The surface to be covered is a stretch of β-strands and adjoining loops on a DUF503 domain-containing protein, where hydrophobic side chains lie among charged and polar ones.

Target sequence: MIIYAEIECLLYESNSLKEKRSLIKKVLSKIKNDFNVSVAELDYHDLWQRTKLGIVTISNEKARAEKVIQSVLKMIDTFPELERTITEIERV

The starting design is a 67-residue minibinder: MTLEELMEILESFGIRLSVSKLPDSSEPYRLKVEKGNRSPTLNFASEEELYDFVASFAKNELRRAAQ

Predicted starting complex, target first:
């Protein structure tokens, strides 16, 4: 079972592209370290107020793959600098 | 749902939206997003793109509240 998620976030406290990239690097690193997923920034690389992330996981059980994705979303929601505005999930 | 109804949903979560139209811009539909002391702005090329963003945002907040 493969689950793919695309999410968009607003960045509330970023005042420059440098600050945005530092925050996104931290978020991506934490996702990669804490969860069995592949993750990347997919769009808005040149905008300091927005980001789009792609997240994918594979498991032999649908429920396990869904739990992993939901756990990543909950972790992202713990960052006060981020507002998750769009969430699209595809079950491949 | 109308844009106004979606904006009312977000306001119930403490997120106030303001829409304006900028003259002579390739992305004239401006959305100001206010939450606490923060107010980032976004620009969209069309009313449809702005609506889709707000609809997705409201949907996401409703899902988070249900968890």
């Amino acid at each position: 079972m493969i689950i793919y998620a695309e999410i968009e976030c607003l960045l509330y406290e970023s005042n420059s592209l440098k600050e945005k990239r530092s925050l996104i690097k931290k978020v991506l690193s934490k996702i990669k370290n804490d969860f069995n997923v592949s993750v990347a920034e997919l769009d808005y690389h040149d905008l300091w107020q927005r980001t789009k992330l792609g997240i994918v996981t594979i498991s032999n059980e649908k429920a396990r793959a869904e739990k992993v994705i939901q756990s990543v979303l909950k972790m992202i929601d713990t960052f006060p600098e981020l507002e998750r505005t769009i969430t699209e999930i595809e079950r491949v | 749902m109308t844009l106004e109804e979606l904006m009312e949903i977000l306001e119930s979560f403490g997120i106030r939206l303001s829409v304006s139209k900028l003259p002579d811009s390739s992305e004239p539909y401006r959305l100001k997003v206010e939450k606490g002391n923060r107010s980032p702005t976004l620009n969209f090329a069309s009313e449809e793109e702005l609506y889709d963003f707000v609809a997705s945002f409201a949907k996401n907040e409703l899902r988070r509240a249900a968890q």

Every verdict on binding comes from scoring a predicted interface, so structures and outcomes alike are computed, not measured. All substitutions are in the binder, and each mutant is built on and compared with the running best, initially the starting design.

## Mutant 1

The starting design has no reliable pose on the target, so its contacts are unknown. What do Ser56Tyr and Phe57Leu do in helix 2?

Result: The mutant is inferior by the score, with no dependable pose to explain why.

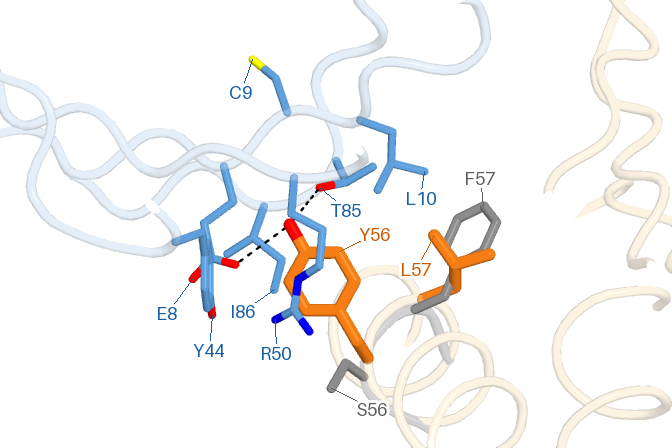
Ser56Tyr and Phe57Leu near target Leu10, Thr85 and Ile86, with old side chains gray, new ones orange and target residues blue. Each close-up shows one of several predicted models, with close polar atoms joined by dashes; a bond that most other predictions lack is treated as absent in the text.

## Mutant 2

What if three phenylalanines change, through Phe44Pro in strand 3 and Phe53Leu and Phe57Tyr in helix 2?

Result: The calculation disfavors the trio, and the binder's placement stays uncertain.

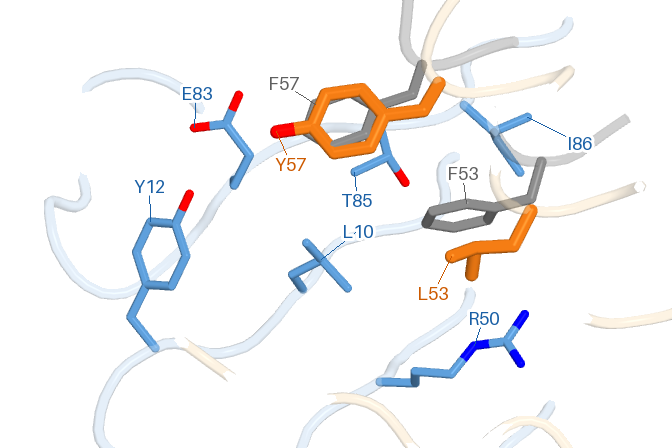
Phe53Leu and Phe57Tyr with target Arg50, Glu83 and Thr85.

## Mutant 3

How does Leu42Tyr in strand 3 fare alongside Phe53Thr in helix 2?

Result: The score is about level, and no clear pose emerges.

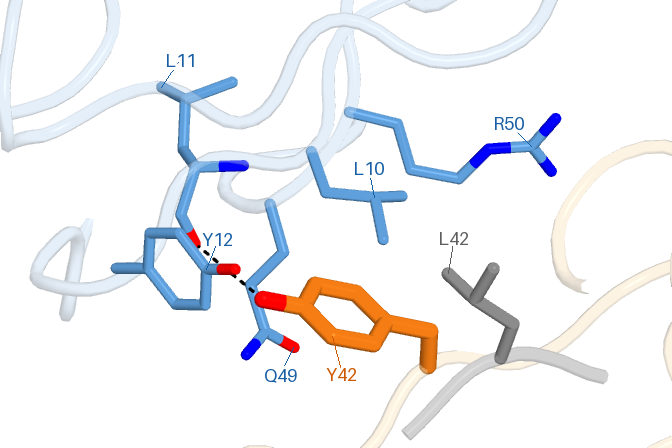
Leu42Tyr with target Leu10, Gln49 and Arg50.

## Mutant 4

Phe57Leu, Asn60Met and Arg63Asn all lie in helix 2. What is their joint effect?

Result: This is a poorer predicted binder, again without trustworthy contacts.

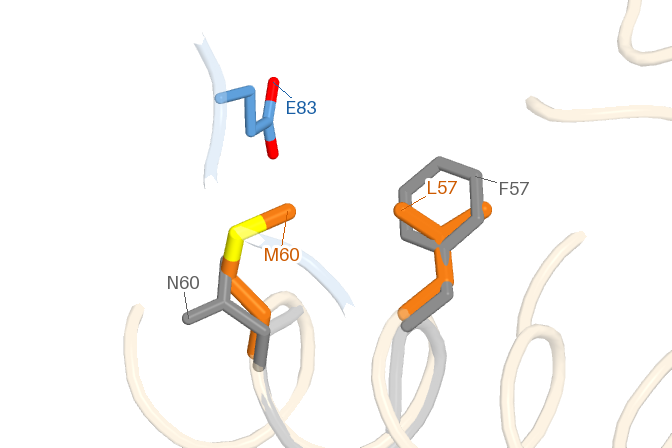
Asn60Met and Phe57Leu with target Glu83.

## Mutant 5

What follows when Lys35Glu in strand 2 reverses a positive charge and Arg38Leu in strand 3 removes another?

Result: The pair is disfavored by the calculation, and the pose remains unresolved.

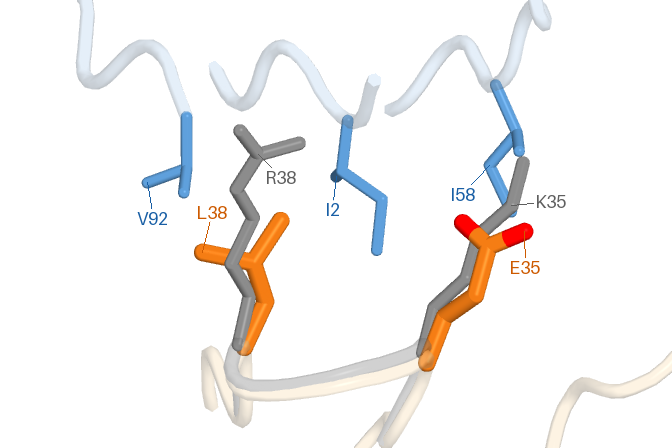
Lys35Glu and Arg38Leu with target Ile2, Ile58 and Val92.

## Mutant 6

Arg38Trp adds an aromatic side chain to strand 3, while Phe57Leu takes one from helix 2. How does the exchange go?

Result: By the score it is inferior, for no visible structural reason.

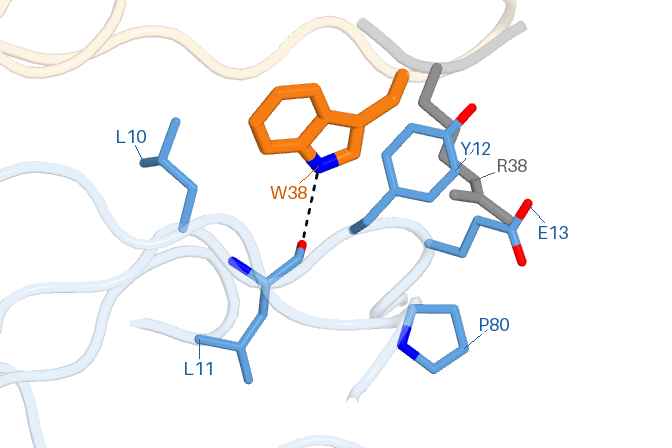
Arg38Trp with target Tyr12, Glu13 and Pro80.

## Mutant 7

What about Pro40Asp in strand 3, paired with Phe57Met?

Result: Predicted binding is poorer, with no settled pose. Every mutant replacing Phe57 so far has lost ground, though none changes it alone.

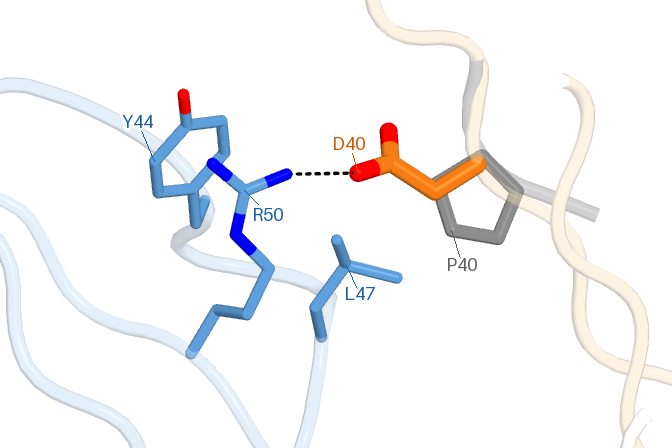
Pro40Asp with target Tyr44, Leu47 and Arg50.

## Mutant 8

Does a lone charge reversal in helix 2, Arg64Glu, matter?

Result: The calculation is indifferent and still cannot place the binder. The starting design remains the running best.

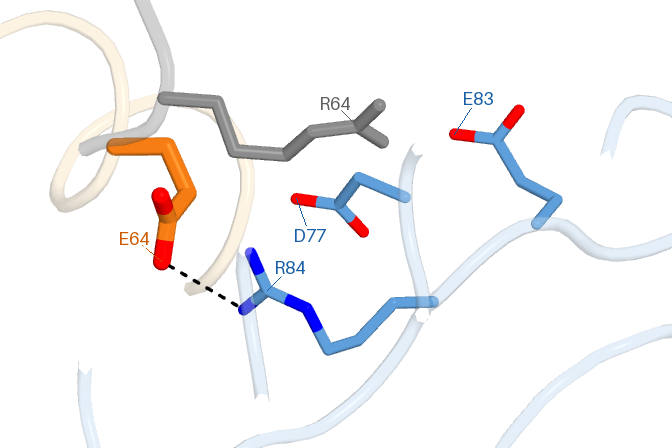
Arg64Glu with target Asp77, Glu83 and Arg84.

## Mutant 9

Pro40Ala replaces a ring in strand 3 with a methyl group. What happens?

Result: The mutant is a far better predicted binder and becomes the running best. It takes a definite pose, with Ala40 resting against target Tyr12 and Gln49. Proline restricts the backbone and lacks an amide hydrogen, so alanine probably lets the strand settle against the target while adding neither bulk nor charge.

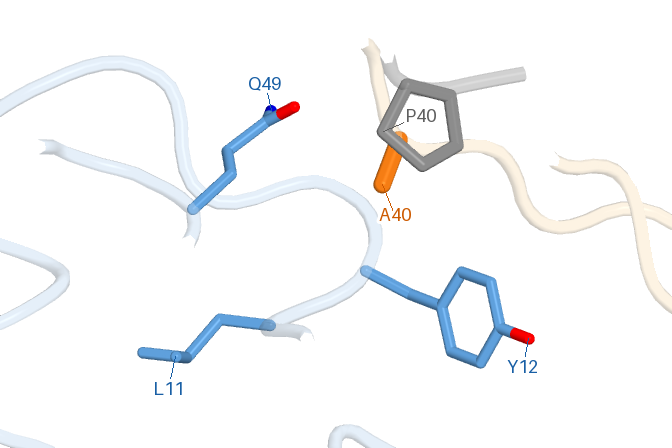
Pro40Ala with target Leu11, Tyr12 and Gln49.

## Mutant 10

How does Ala40Asp suit that spot beside target Tyr12 and Gln49?

Result: It is far inferior by the score, and the defined pose is lost. A carboxylate is likely costly to bury here, which suggests that removing proline is not enough.

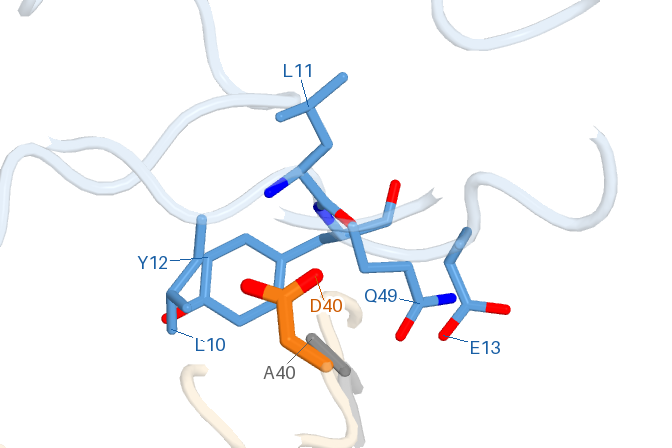
Ala40Asp with target Tyr12, Glu13 and Gln49.

## Mutant 11

Binder Arg38 lies against target Tyr12 and Glu13. What does Arg38Lys change?

Result: The score hardly moves, and the running best stands. Lysine keeps both contacts and hydrogen-bonds to the backbone of target Pro80, while binder Val33 loses touch with target Tyr12. Gain and loss may cancel.

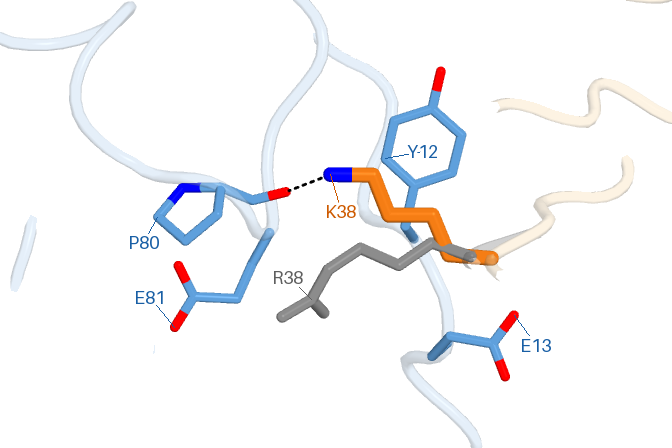
Arg38Lys with target Tyr12, Glu13 and Pro80.

## Mutant 12

In the binder, Val33 of strand 2 touches target Leu10 and Tyr12, Arg38 meets target Tyr12 and Glu13, and Glu61 of helix 2 sits near the like-charged target Glu83. What comes of Val33Met, Arg38Trp and Glu61Asp?

Result: The calculation strongly disfavors them and no longer finds a reliable pose. Two larger side chains may crowd target Tyr12, but no single substitution can be blamed.

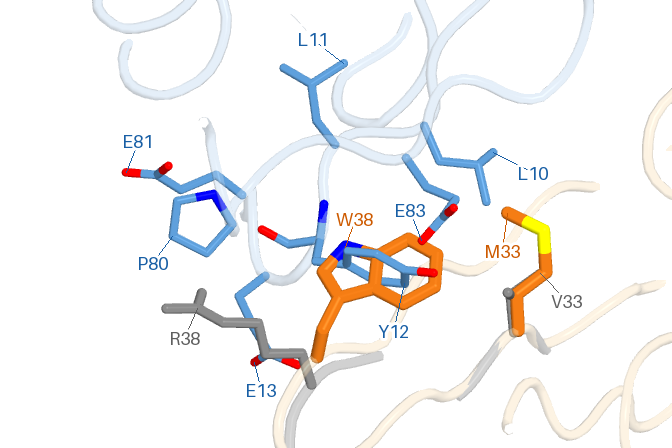
Val33Met and Arg38Trp with target Leu10, Tyr12 and Glu13.

## Mutant 13

On binder helix 2, Phe53 contacts target Arg50 and Thr85, while Arg64 forms a salt bridge with target Asp77 but lies close to target Arg84. How do Phe53Tyr and Arg64Glu fare together with Arg38Lys?

Result: The mutant is superior by the score, and all three substitutions carry forward. Lys38 again bonds to the target Pro80 backbone as binder Val33 leaves target Tyr12, and Tyr53 additionally reaches target Ile86. Glu64 swaps the electrostatics, pairing with target Arg84 while facing the like charge of Asp77.

Arg38Lys was neutral alone, which points toward the other substitutions or the combination. Arg64Glu was neutral in mutant 8, perhaps because that binder had no settled interface to improve.

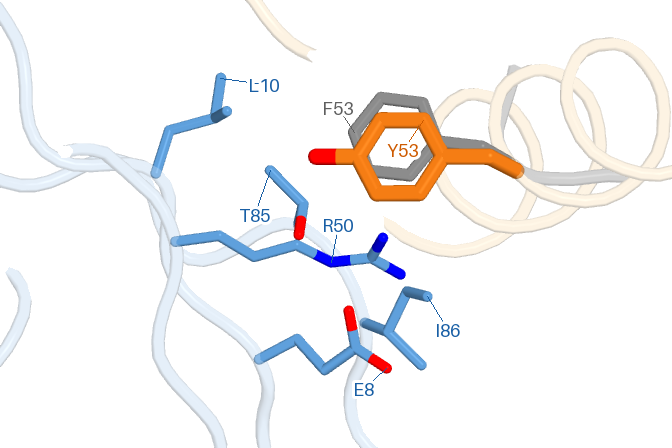
Phe53Tyr with target Arg50, Thr85 and Ile86.

## Mutant 14

Binder Lys35 leans on target Tyr12 and pairs with target Glu83, the acid that binder Glu61 also approaches. What do Lys35Arg and Glu61Lys do?

Result: The calculation favors this mutant, making it the running best. Arg35 keeps lysine's contacts, Lys61 forms its own salt bridge to target Glu83, and binder Ile15 now touches that residue too. Binder Asn60 loses hydrogen bonds to target Thr87 and the Arg84 backbone, while Glu64 is no longer close to target Asp77. Turning repulsion into attraction at position 61 is the likeliest explanation, although neither substitution is tested alone.

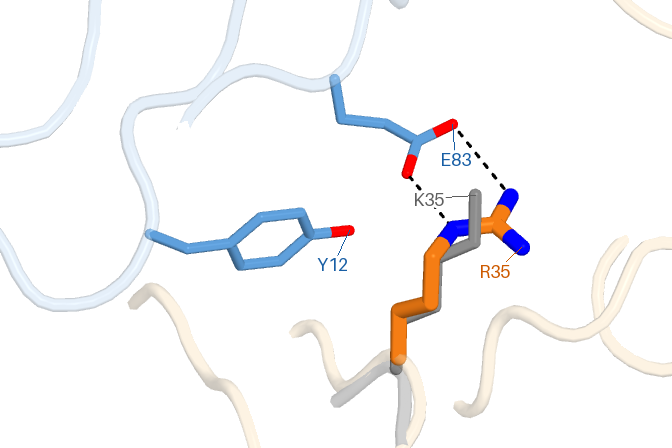
Lys35Arg with target Tyr12 and Glu83.

## Mutant 15

Ser56 in binder helix 2 touches target Ile86. How does the longer, charged side chain of Ser56Glu compare?

Result: Predicted binding is much the same, so serine stays. Glutamate keeps the contact but approaches target Glu88, where repulsion may offset any benefit of its length.

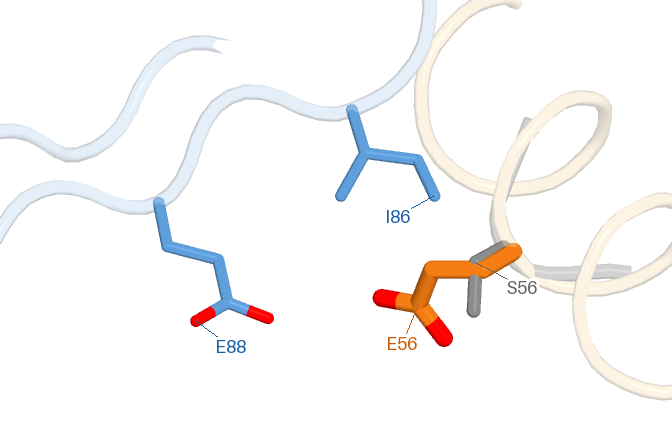
Ser56Glu with target Ile86 and Glu88.

## Mutant 16

Ser46, in a binder loop, makes no lasting target contact, whereas Tyr53 rests on target Arg50, Thr85 and Ile86. What is the effect of Ser46Thr with the reversion Tyr53Phe?

Result: The two designs roughly tie, and the running best is kept. Thr46 also lacks a steady partner, and Phe53 retains all of tyrosine's. The hydroxyl therefore seems dispensable, indirectly suggesting that Arg64Glu mattered in mutant 13.

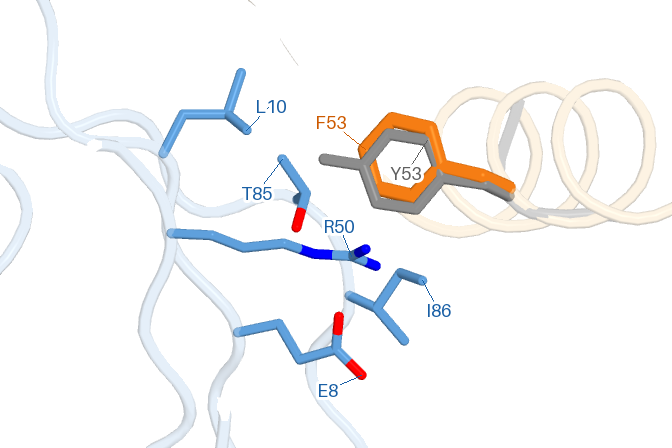
Tyr53Phe with target Arg50, Thr85 and Ile86.

## Mutant 17

Binder Lys38 contacts target Tyr12, Glu13 and Pro80, the backbone of Thr41 in strand 3 bonds to target Gln49, and Phe57 covers target Glu83 and Thr85. What follows from Lys38His, Thr41Asn and Phe57His?

Result: They give a poorer predicted binder. His38 touches target Tyr12 and Pro80 and hydrogen-bonds to Glu13, and Asn41 preserves the backbone bond, but His57 keeps only target Thr85. Binder Ala40 loses target Gln49 and Tyr53 loses target Ile86, although binder Val33 and Arg35 gain contacts. Thinner packing under helix 2, or the lost charge at position 38, may be responsible.

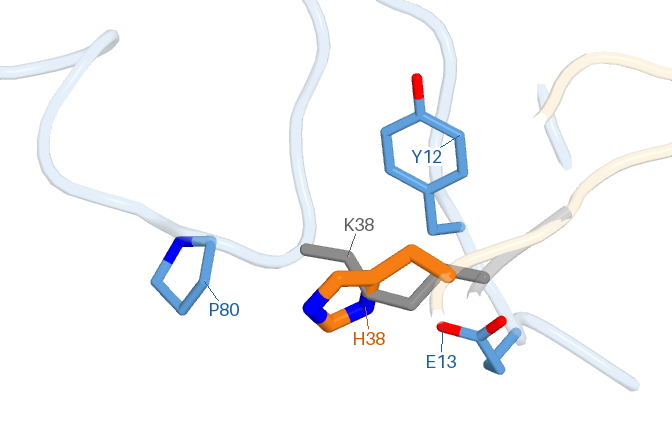
Lys38His with target Tyr12, Glu13 and Pro80.

## Mutant 18

Binder Ala40 now nestles among target Leu10, Tyr12 and Gln49, with Lys38 also against that tyrosine. How does this patch receive the aromatic rings of Lys38Tyr and Ala40Phe?

Result: The mutant is far inferior by the score and cannot be placed with confidence. Phenylalanine plausibly overfills the space at position 40, though Tyr38 may contribute.

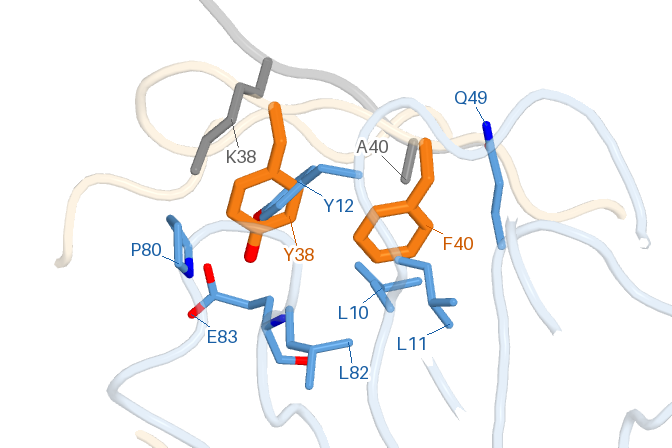
Lys38Tyr and Ala40Phe with target Leu10, Tyr12, Gln49 and Pro80.

## Mutant 19

Ser39 in binder strand 3 hydrogen-bonds to target Glu13 through both backbone and side chain. Ala40 touches target Leu10, Tyr12 and Gln49, and Glu64 pairs with target Arg84. What do Ser39Pro, Ala40Gly and Glu64Asp bring?

Result: The score is essentially unchanged, and none is carried forward. Pro39 lies against target Glu13 and keeps the backbone-to-backbone bond, losing the others. Gly40 only grazes the target, and Asp64 preserves the salt bridge. Binder Val33 regains target Tyr12 and Tyr53 hydrogen-bonds to target Thr85, perhaps compensating, while binder Arg63 nears the like-charged target Arg84.

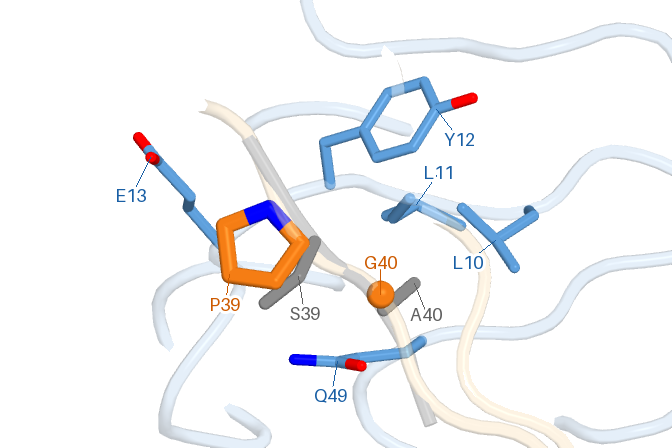
Ser39Pro and Ala40Gly with target Tyr12, Glu13 and Gln49.

## What this target wants

The best design overall is mutant 14, a far better predicted binder than the start, with a confidently modelled interface. It carries Lys35Arg, Arg38Lys, Pro40Ala, Phe53Tyr, Glu61Lys and Arg64Glu.

Final sequence: MTLEELMEILESFGIRLSVSKLPDSSEPYRLKVERGNKSATLNFASEEELYDYVASFAKNKLREAAQ

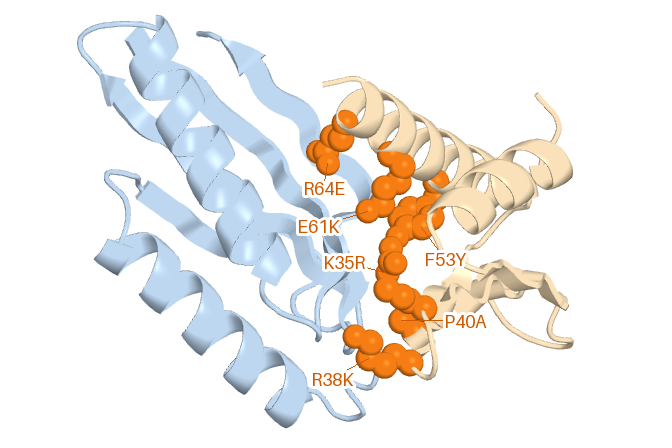
The final complex, with the target pale blue, the binder pale orange and side chains that differ from the start as orange spheres.

Above all, the predictions favor a small, uncharged residue at binder position 40, against target Leu10, Tyr12 and Gln49. Alanine alone gives the large gain, and glycine is tolerated in combination. On either side, the backbone at positions 39 and 41 hydrogen-bonds to target Glu13 and Gln49, while either lysine or arginine serves at 38.

Along helix 2, the favored designs have phenylalanine or tyrosine at 53 and phenylalanine at 57, both over target Thr85. They also complement the target's charges, with positive residues at 35 and 61 around target Glu83 and an acid at 64 facing target Arg84. These preferences rest mostly on combined substitutions and are less certain.

The predictions argue against proline or aspartate at 40 and, more tentatively, against bulky aromatics at 38 or 40 and replacing Phe57.